Biochemist: The target is YolI, a putative bacterial tautomerase, and the binder is a 64-residue miniprotein.

Target: MPLLMIDTIRGQYDETELRRLMDAVQDAVVDAFGVPDTDRYQILTQHEPFELVALDTGLGIQRSARLVIVRVTSKERPQDAKVALYRALARTLHERLGIQGNDLVVSITENGDADWSFGQGEAQFLTGAL

Starting design: RRLKIFQSDYGGKIYKYEEPDSTHFYFQIGDRYFYLRRYRDGRKERRELSREEFDRIIRELEAQ

A model of the two together, with the target as the first chain:
């Protein structure tokens, strides 16, 4: 089960492009993690330019204003699935939106069954409803 | 055509089958069974399957 936070700089994408971005991110997650397509929880945020800062960690990667940061909260995944996700995101965002790999940053935080509530004040992975 | 099988977060499996122009997904949520076809352009077709149809399709895919 992934929760996706998608961070962009305001003014770089119109609504049609942002919807395509959200769809592309979802498709990459489905491909790499093998989740049902009904497992879709996304929060898109458009930041003023000064509110979103990404340097290059000394890797020589030049960012542009089309920067996209994808933060993934997910139940545990194998290392190879995580690596596949980074590649699927880079490929899919490039193919559908022309986003360069230099402008994609991804970070994953893993959690467990007890860390989700999908409503009603219940932990559906613990009650057996999921 | 390549079949990939994932462990679901729900204790079951998800079957991914790739074709040149589309990707097929077969999955179970609870006691319900589903099919998703995603085309290269992002178009999607989704259908609920009976248990019997799901089992038949999986047997055919695994026999390849």
């Amino acid at each position: 089960m992934p929760l996706l936070m998608i961070d962009t700089i305001r003014g770089q994408y119109d609504e049609t492009e942002l919807r395509r971005l959200m769809d592309a991110v979802q498709d990459a997650v489905v491909d790499a993690f093998g989740v049902p397509d009904t497992d879709r929880y996304q929060i898109l945020t458009q930041h003023e330019p000064f509110e979103l800062v990404a340097l290059d960690t000394g890797l020589g990667i030049q960012r542009s204003a089309r920067l996209v940061i994808v933060r993934v909260t997910s139940k545990e995944r194998p290392q190879d699935a995580k690596v596949a996700l980074y590649r699927a995101l880079a490929r899919t965002l490039h193919e559908r939106l022309g986003i360069q790999g230099n402008d994609l940053v991804v970070s994953i935080t893993e959690n467990g069954d007890a860390d989700w509530s999908f409503g009603q004040g219940e932990a559906q992975f613990l009650t057996g409803a999921l | 055509r390549r079949l990939k099988i994932f462990q679901s977060d729900y204790g079951g499996k998800i079957y991914k089958y790739e074709e040149p122009d589309s990707t097929h997904f077969y999955f179970q949520i609870g006691d319900r069974y589903f099919y998703l076809r995603r085309y290269r352009d992002g178009r999607k077709e989704r259908r609920e399957l009976s248990r019997e149809e799901f089992d038949r399709i999986i047997r055919e895919l695994e026999a390849q």

How does the starting design sit on the target?

Structural biologist: The prediction cannot place it with any confidence. All the structures and outcomes we discuss are computed, with no affinity ever measured.

Biochemist: What happens with Y10F and K16R together on the binder?

Structural biologist: The predicted effect is about neutral. Position 10, in a loop, loses a hydroxyl, while position 16, on the second strand, keeps its positive charge. Neither version has a dependable pose, so we learn little about these positions, and the starting design remains the current lead.

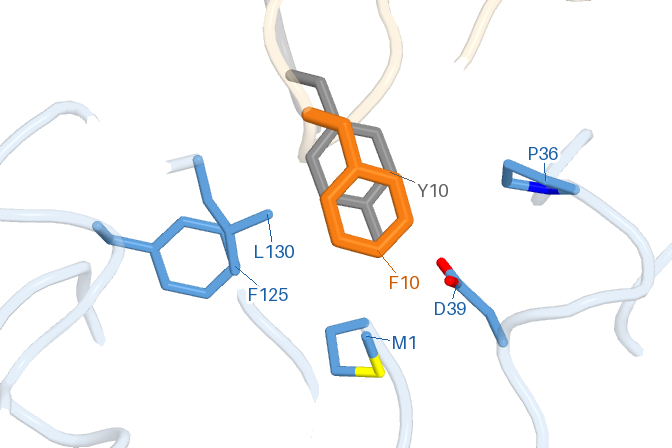
Binder swap Y10F near target M1, P36, D39, F125 and L130, with the old side chain gray, the new one orange and target residues blue. In every panel, a dashed line is a polar contact in that particular model; the text follows the consensus of the predictions, so the two can differ.

Biochemist: And L36M, on the fourth strand?

Structural biologist: That is predicted to boost binding greatly. The binder now has a defined pose, with M36 resting against target loop residue D37. Methionine is unbranched and more flexible than leucine, so it may fit there more easily, though that contact hardly explains so large a change. This variant becomes the current lead.

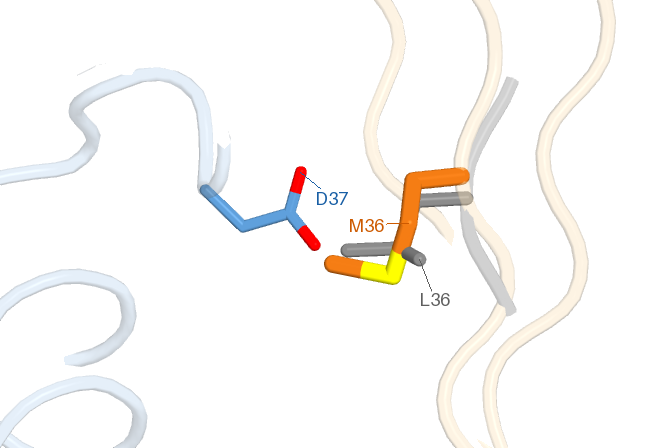
Binder swap L36M beside target D37.

Biochemist: What about F27Y with G42L?

Structural biologist: The pair comes out ahead in the prediction. On the third strand, Y27 lies against target P36, as phenylalanine did. On the fifth, L42 reaches the target's helical R96, where glycine had no consistent contact.

Binder F6 also gains contact with target A32, and binder K44 is no longer near the similarly charged target R40. Meanwhile, binder I29 and R38 lose their packing against target P36 and D27, respectively. Leucine may help by covering arginine's hydrocarbon stem, but I can't divide the credit. Both swaps join the current lead.

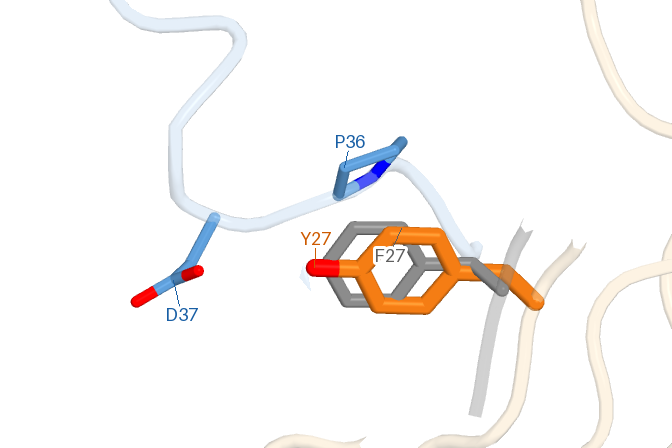
Binder swap F27Y with target P36 and D37.

Biochemist: How do Y27W and Y35Q fare together?

Structural biologist: Predicted binding is much weaker, and the pose becomes uncertain. Tryptophan may be too bulky for tyrosine's place against target P36. Binder Y35, on the fourth strand, has no regular target contact but could support the fold. Either swap might be responsible, and neither is kept.

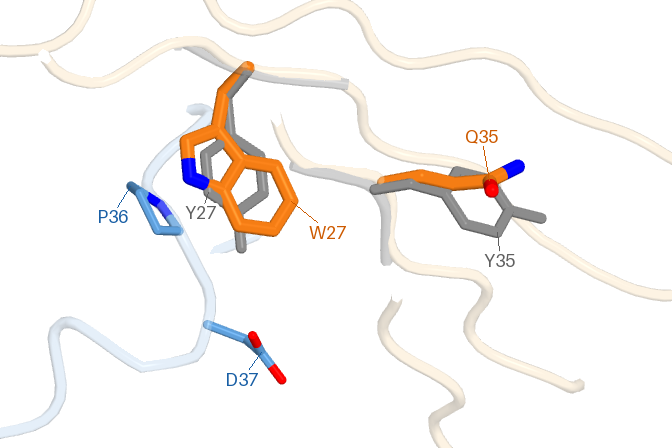
Binder swaps Y27W and Y35Q, laid onto the earlier design's pose, with target P36 and D37.

Biochemist: Suppose we combine F6N with Y27F.

Structural biologist: That variant falls far behind in the prediction, with no reliable placement. F6, on the first strand, covers target A32, F33 and G34, a patch that small, polar asparagine would cover poorly. Phenylalanine at 27 has already appeared in a well-defined complex, so I suspect F6N more, although it isn't tested alone.

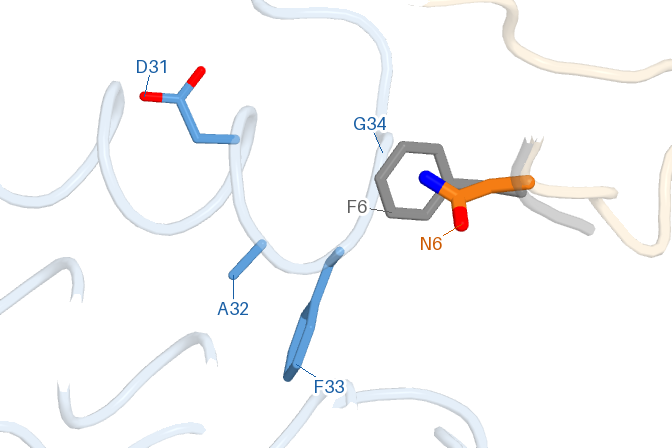
Binder swap F6N, laid onto the earlier design's pose, with target D31, A32, F33 and G34.

Biochemist: What does I29R do, on the third strand?

Structural biologist: It is predicted to be tolerated, with essentially no change. Isoleucine only grazes target P36, whereas arginine forms a salt bridge with target D39. The cost of stripping water from the charges and restraining a long side chain may cancel the gain. The current lead keeps I29.

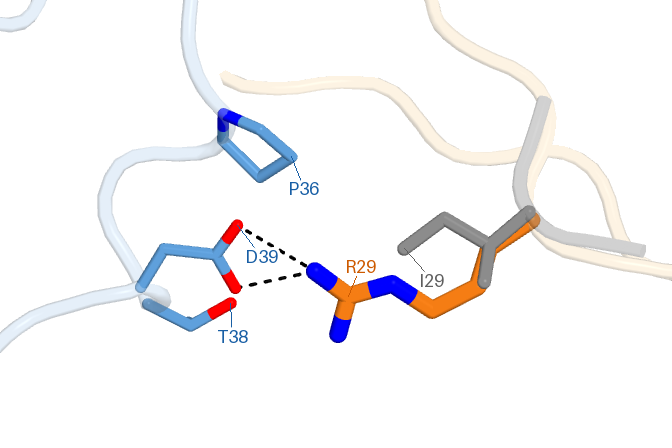
Binder swap I29R with target P36, T38 and D39.

Biochemist: And D9R, in the binder's loop?

Structural biologist: The predicted effect is strongly negative. D9 forms a salt bridge with target R77, a hydrogen bond to the backbone of target M1 and a backbone hydrogen bond with target K75. With arginine, the binder has no settled position. Although D9 sits near the negative target D39, its favorable partners seem to matter more, and arginine would bring a positive charge toward K75 and R77.

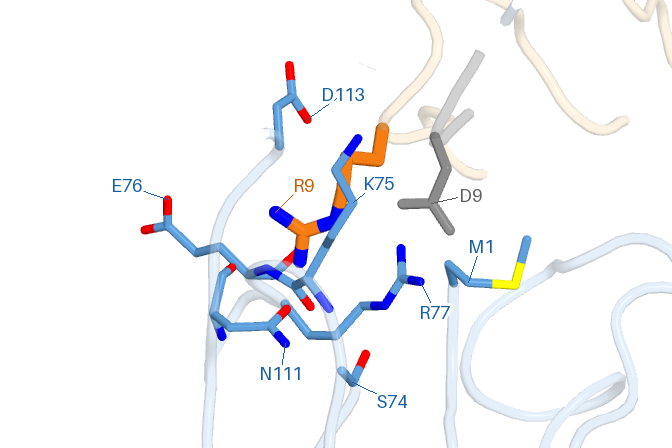
Binder swap D9R, laid onto the earlier design's pose, with target residues including M1, K75 and R77.

Biochemist: Where does K16F leave us?

Structural biologist: Far behind in the prediction. K16 lies along the target's helical D31, pairing with its charge and hydrogen bonding to its backbone. Phenylalanine can form neither bond with its ring, which plausibly explains why the pose is no longer trustworthy.

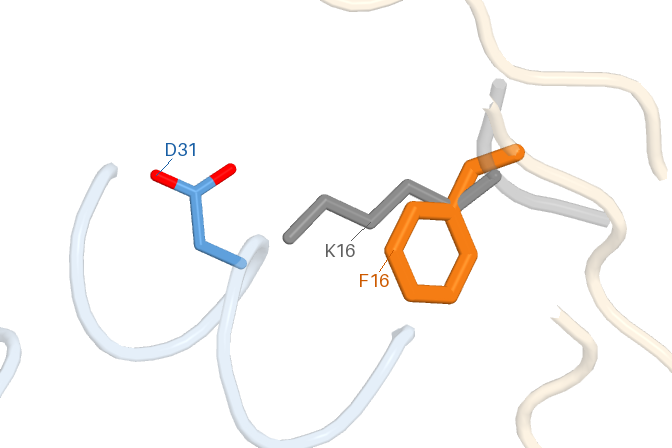
Binder swap K16F, laid onto the earlier design's pose, beside target D31.

Biochemist: What about Y10K?

Structural biologist: It is predicted to diminish binding sharply. Y10 nestles against target P36, D39, F125 and L130, and hydrogen bonds to D39. Lysine makes a salt bridge with D39 and still touches L130, but gives up P36 and F125. Binder I29 picks up contact with P36, yet that and the new charge pair apparently cannot replace a broad aromatic ring.

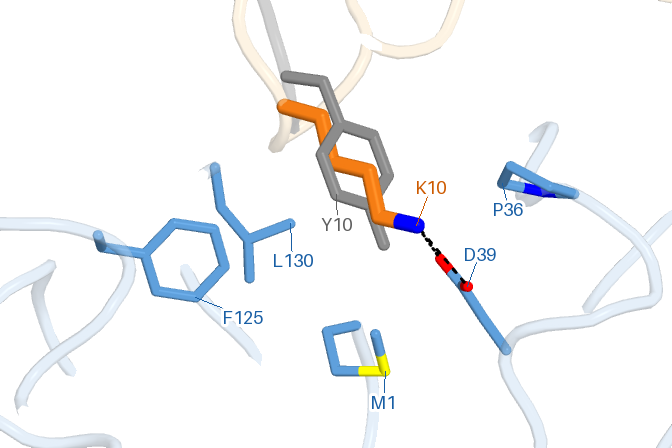
Binder swap Y10K with target M1, P36, D39, F125 and L130.

Biochemist: How does F25M with K44E compare?

Structural biologist: It is predicted to be very damaging, and the binder cannot be placed reliably. F25, on the third strand, rests on target V30, while K44, on the fifth, forms a salt bridge with target D27 in the same helix. Methionine removes a flat ring, and glutamate would turn attraction into repulsion. Either or both could account for the loss.

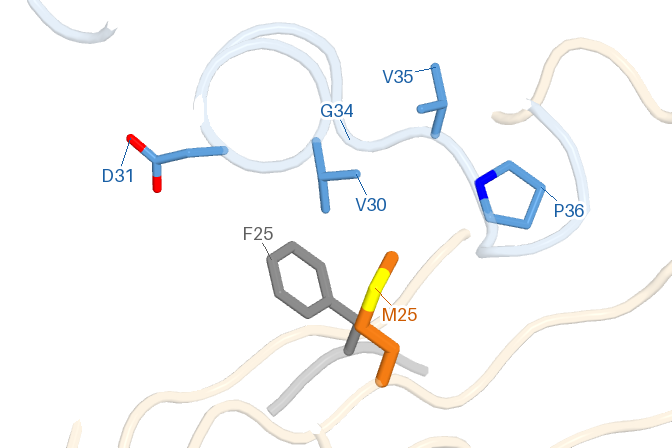
Binder swap F25M with target V30, D31, G34, V35 and P36.

Biochemist: And M36F paired with L42M?

Structural biologist: Predicted binding is far weaker, with the pose in doubt. M36 contacts target D37, and L42 contacts target R96. Both replacements are hydrophobic too, so shape may be the issue. A rigid ring might fit poorly where methionine sits, though L42M could also contribute.

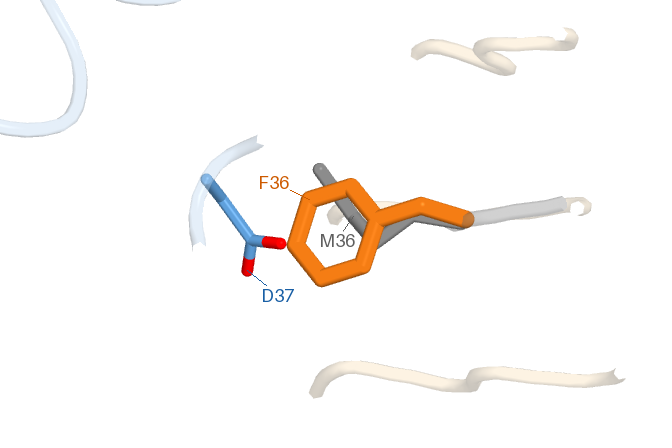
Binder swap M36F, laid onto the earlier design's pose, beside target D37.

Biochemist: What happens with Y27R alone?

Structural biologist: It comes out a long way behind in the prediction and has no convincing pose. Acidic target D37 and D39 are nearby, but tyrosine's actual partner is P36. Proline packs well against aromatic faces, so this spot probably favors a ring of phenylalanine or tyrosine size over a flexible positive side chain.

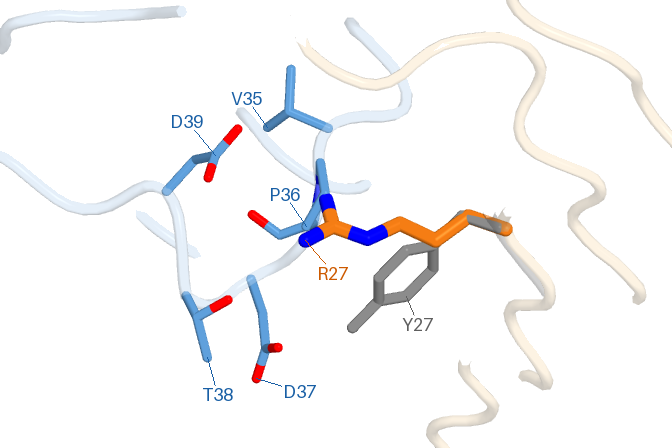
Binder swap Y27R, laid onto the earlier design's pose, with target V35, P36, D37, T38 and D39.

Biochemist: How about Y10Q?

Structural biologist: The predicted effect is heavily negative. Of tyrosine's target partners, glutamine keeps only L130. Neighboring binder D9 also shifts, moving away from target D39 and trading its backbone hydrogen bond with target K75 for packing, while binder I29 gains contact with target P36. Together with Y10K, this suggests that the ring fills the site and may help position the loop.

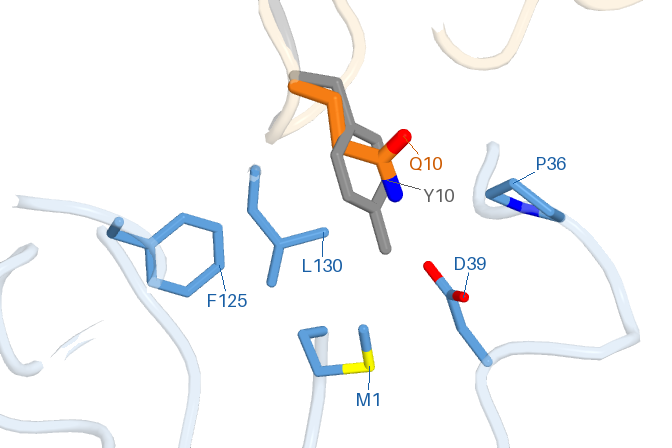
Binder swap Y10Q with target M1, P36, D39, F125 and L130.

Biochemist: What is the result for F6L?

Structural biologist: A large drop in predicted binding. Leucine merely brushes target D31 through G34, where phenylalanine sits firmly on A32, F33 and G34. Binder I14 loses target V35 and P36, and binder K16 loses its salt bridge to target D31.

There are new contacts, from binder Q7 to the backbone of target E76, binder F25 to D31, and binder R38 to target D27, but they don't compensate. As with the asparagine variant, the missing ring is a likely cause.

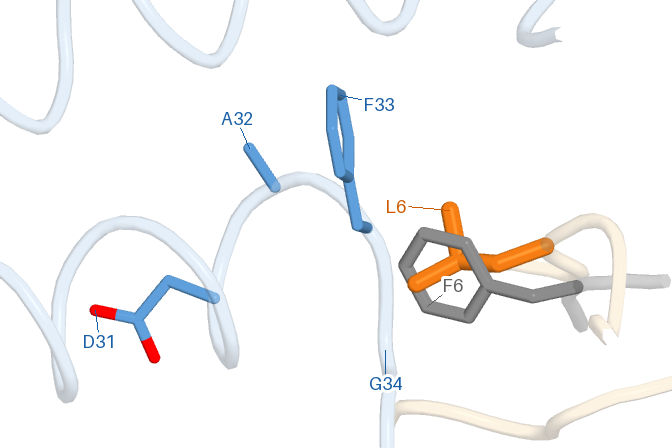
Binder swap F6L with target D31, A32, F33 and G34.

Biochemist: And R38I, on the fourth strand?

Structural biologist: That is predicted to diminish binding severely, leaving the placement unresolved. R38 shares target D31 with binder K16 as a salt bridge partner. Isoleucine gives up that pairing, which seems to be worth more than relief from the nearby positive charge of target R96.

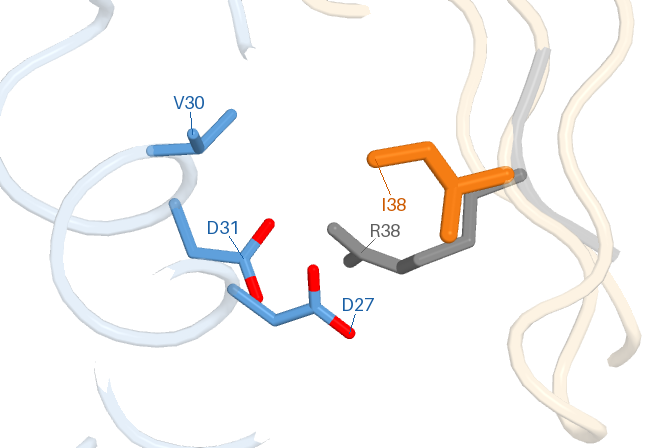
Binder swap R38I, laid onto the earlier design's pose, with target D27, V30 and D31.

Biochemist: What does K13P do?

Structural biologist: It comes out behind in the prediction. Neither residue maintains contact with the target, and binder D9 even gains a contact with target F125, so the contacts don't explain the result. Position 13 is on the second strand, where proline's restricted backbone and missing amide hydrogen could disturb the sheet.

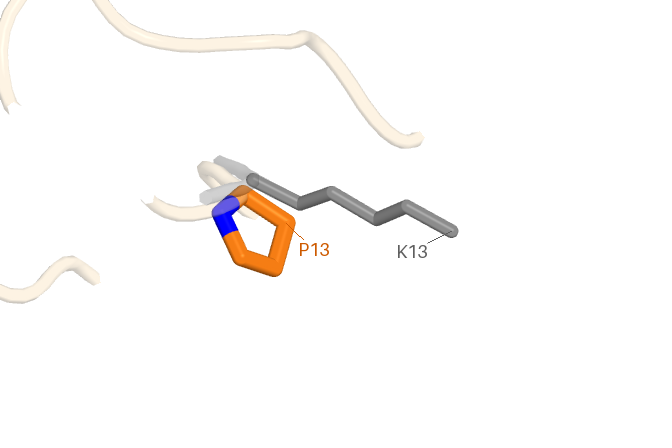
Binder swap K13P, with no target residue close enough to be drawn.

Biochemist: How do D9S and I29L do together?

Structural biologist: Predicted binding is much weaker, and no clear pose emerges. Serine cannot keep aspartate's salt bridge with target R77. Position 29 only skims target P36 and has already tolerated arginine, so D9S is the likelier cause, though the pairing leaves that unproven.

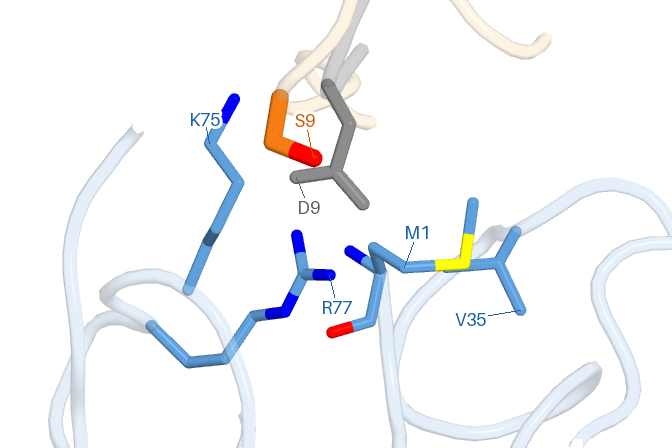
Binder swap D9S, laid onto the earlier design's pose, with target M1, V35, K75 and R77.

Biochemist: What about I14V, on the second strand?

Structural biologist: That is predicted to be advantageous. Isoleucine touches target G34, V35 and P36, whereas valine touches only G34, so added contact is not the explanation. Valine keeps the branching that suits a strand while shedding a carbon, which may let the sheet settle more comfortably against this target loop. The swap is carried into the current lead.

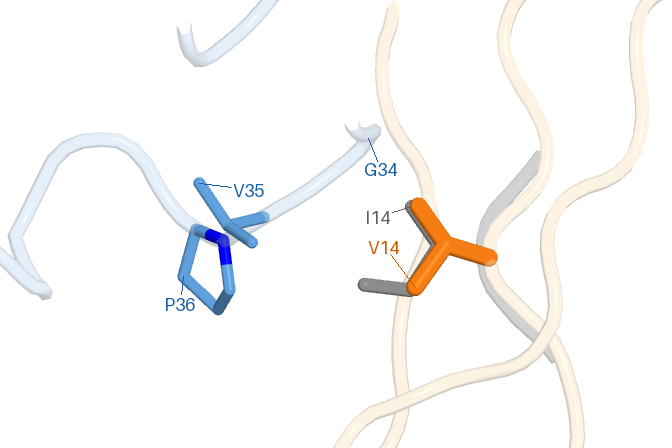
Binder swap I14V with target G34, V35 and P36.

Biochemist: And D9V on that background?

Structural biologist: The predicted effect is strongly negative. Valine makes only glancing contact with target M1, K75, R77 and F125, and aspartate's salt bridge and hydrogen bonds are gone. The arginine, serine and valine variants all fit the idea that this position needs a negative charge.

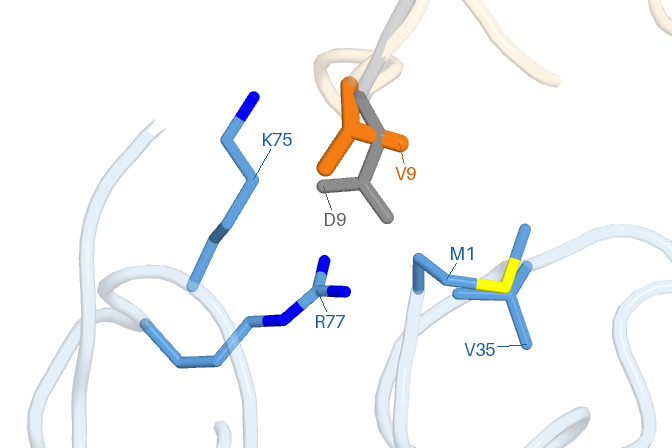
Binder swap D9V with target M1, V35, K75 and R77.

Biochemist: Which design is best overall?

Structural biologist: The one carrying L36M, F27Y, G42L and I14V. It comes out far ahead of the start in the prediction, and its interface is modelled with confidence.

Final design: RRLKIFQSDYGGKVYKYEEPDSTHFYYQIGDRYFYMRRYRDLRKERRELSREEFDRIIRELEAQ

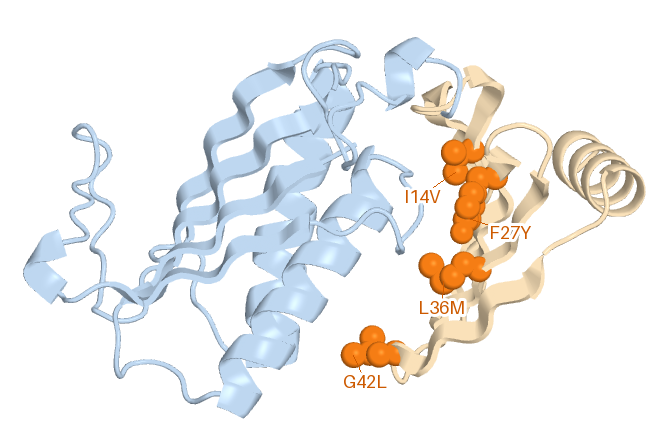
The whole final complex, with the target pale blue, the binder pale orange and the side chains that differ from the start as orange spheres.

Biochemist: So what does this target want from a binder?

Structural biologist: The predictions favor a sheet that lays aromatic rings over the end of a target helix and the loop that follows. Binder F6 covers target A32 through G34, Y27 meets P36, and Y10 spans P36, F125 and L130 while hydrogen bonding to D39. Binder F25 rests on target V30, though it is never swapped alone.

Around those rings, the preferred fits are a compact valine at binder position 14 against target G34, a flexible methionine at 36 against D37, and, less certainly, leucine at 42 against R96. Position 29 has some latitude.

The favored charges are negative at binder position 9, facing target R77, and positive at 16 and 38, facing target D31. Binder K44 and R46 pair with target D27 and D37, respectively, although neither is tested alone.

The predictions argue against removing or reversing the charges at 9, 16 and 38, replacing the rings at 6, 10 and 27 with nonaromatic side chains, and putting proline in the strand at 13. They also give no automatic reward for an extra salt bridge or a larger contact patch, since a side chain has to fit its place.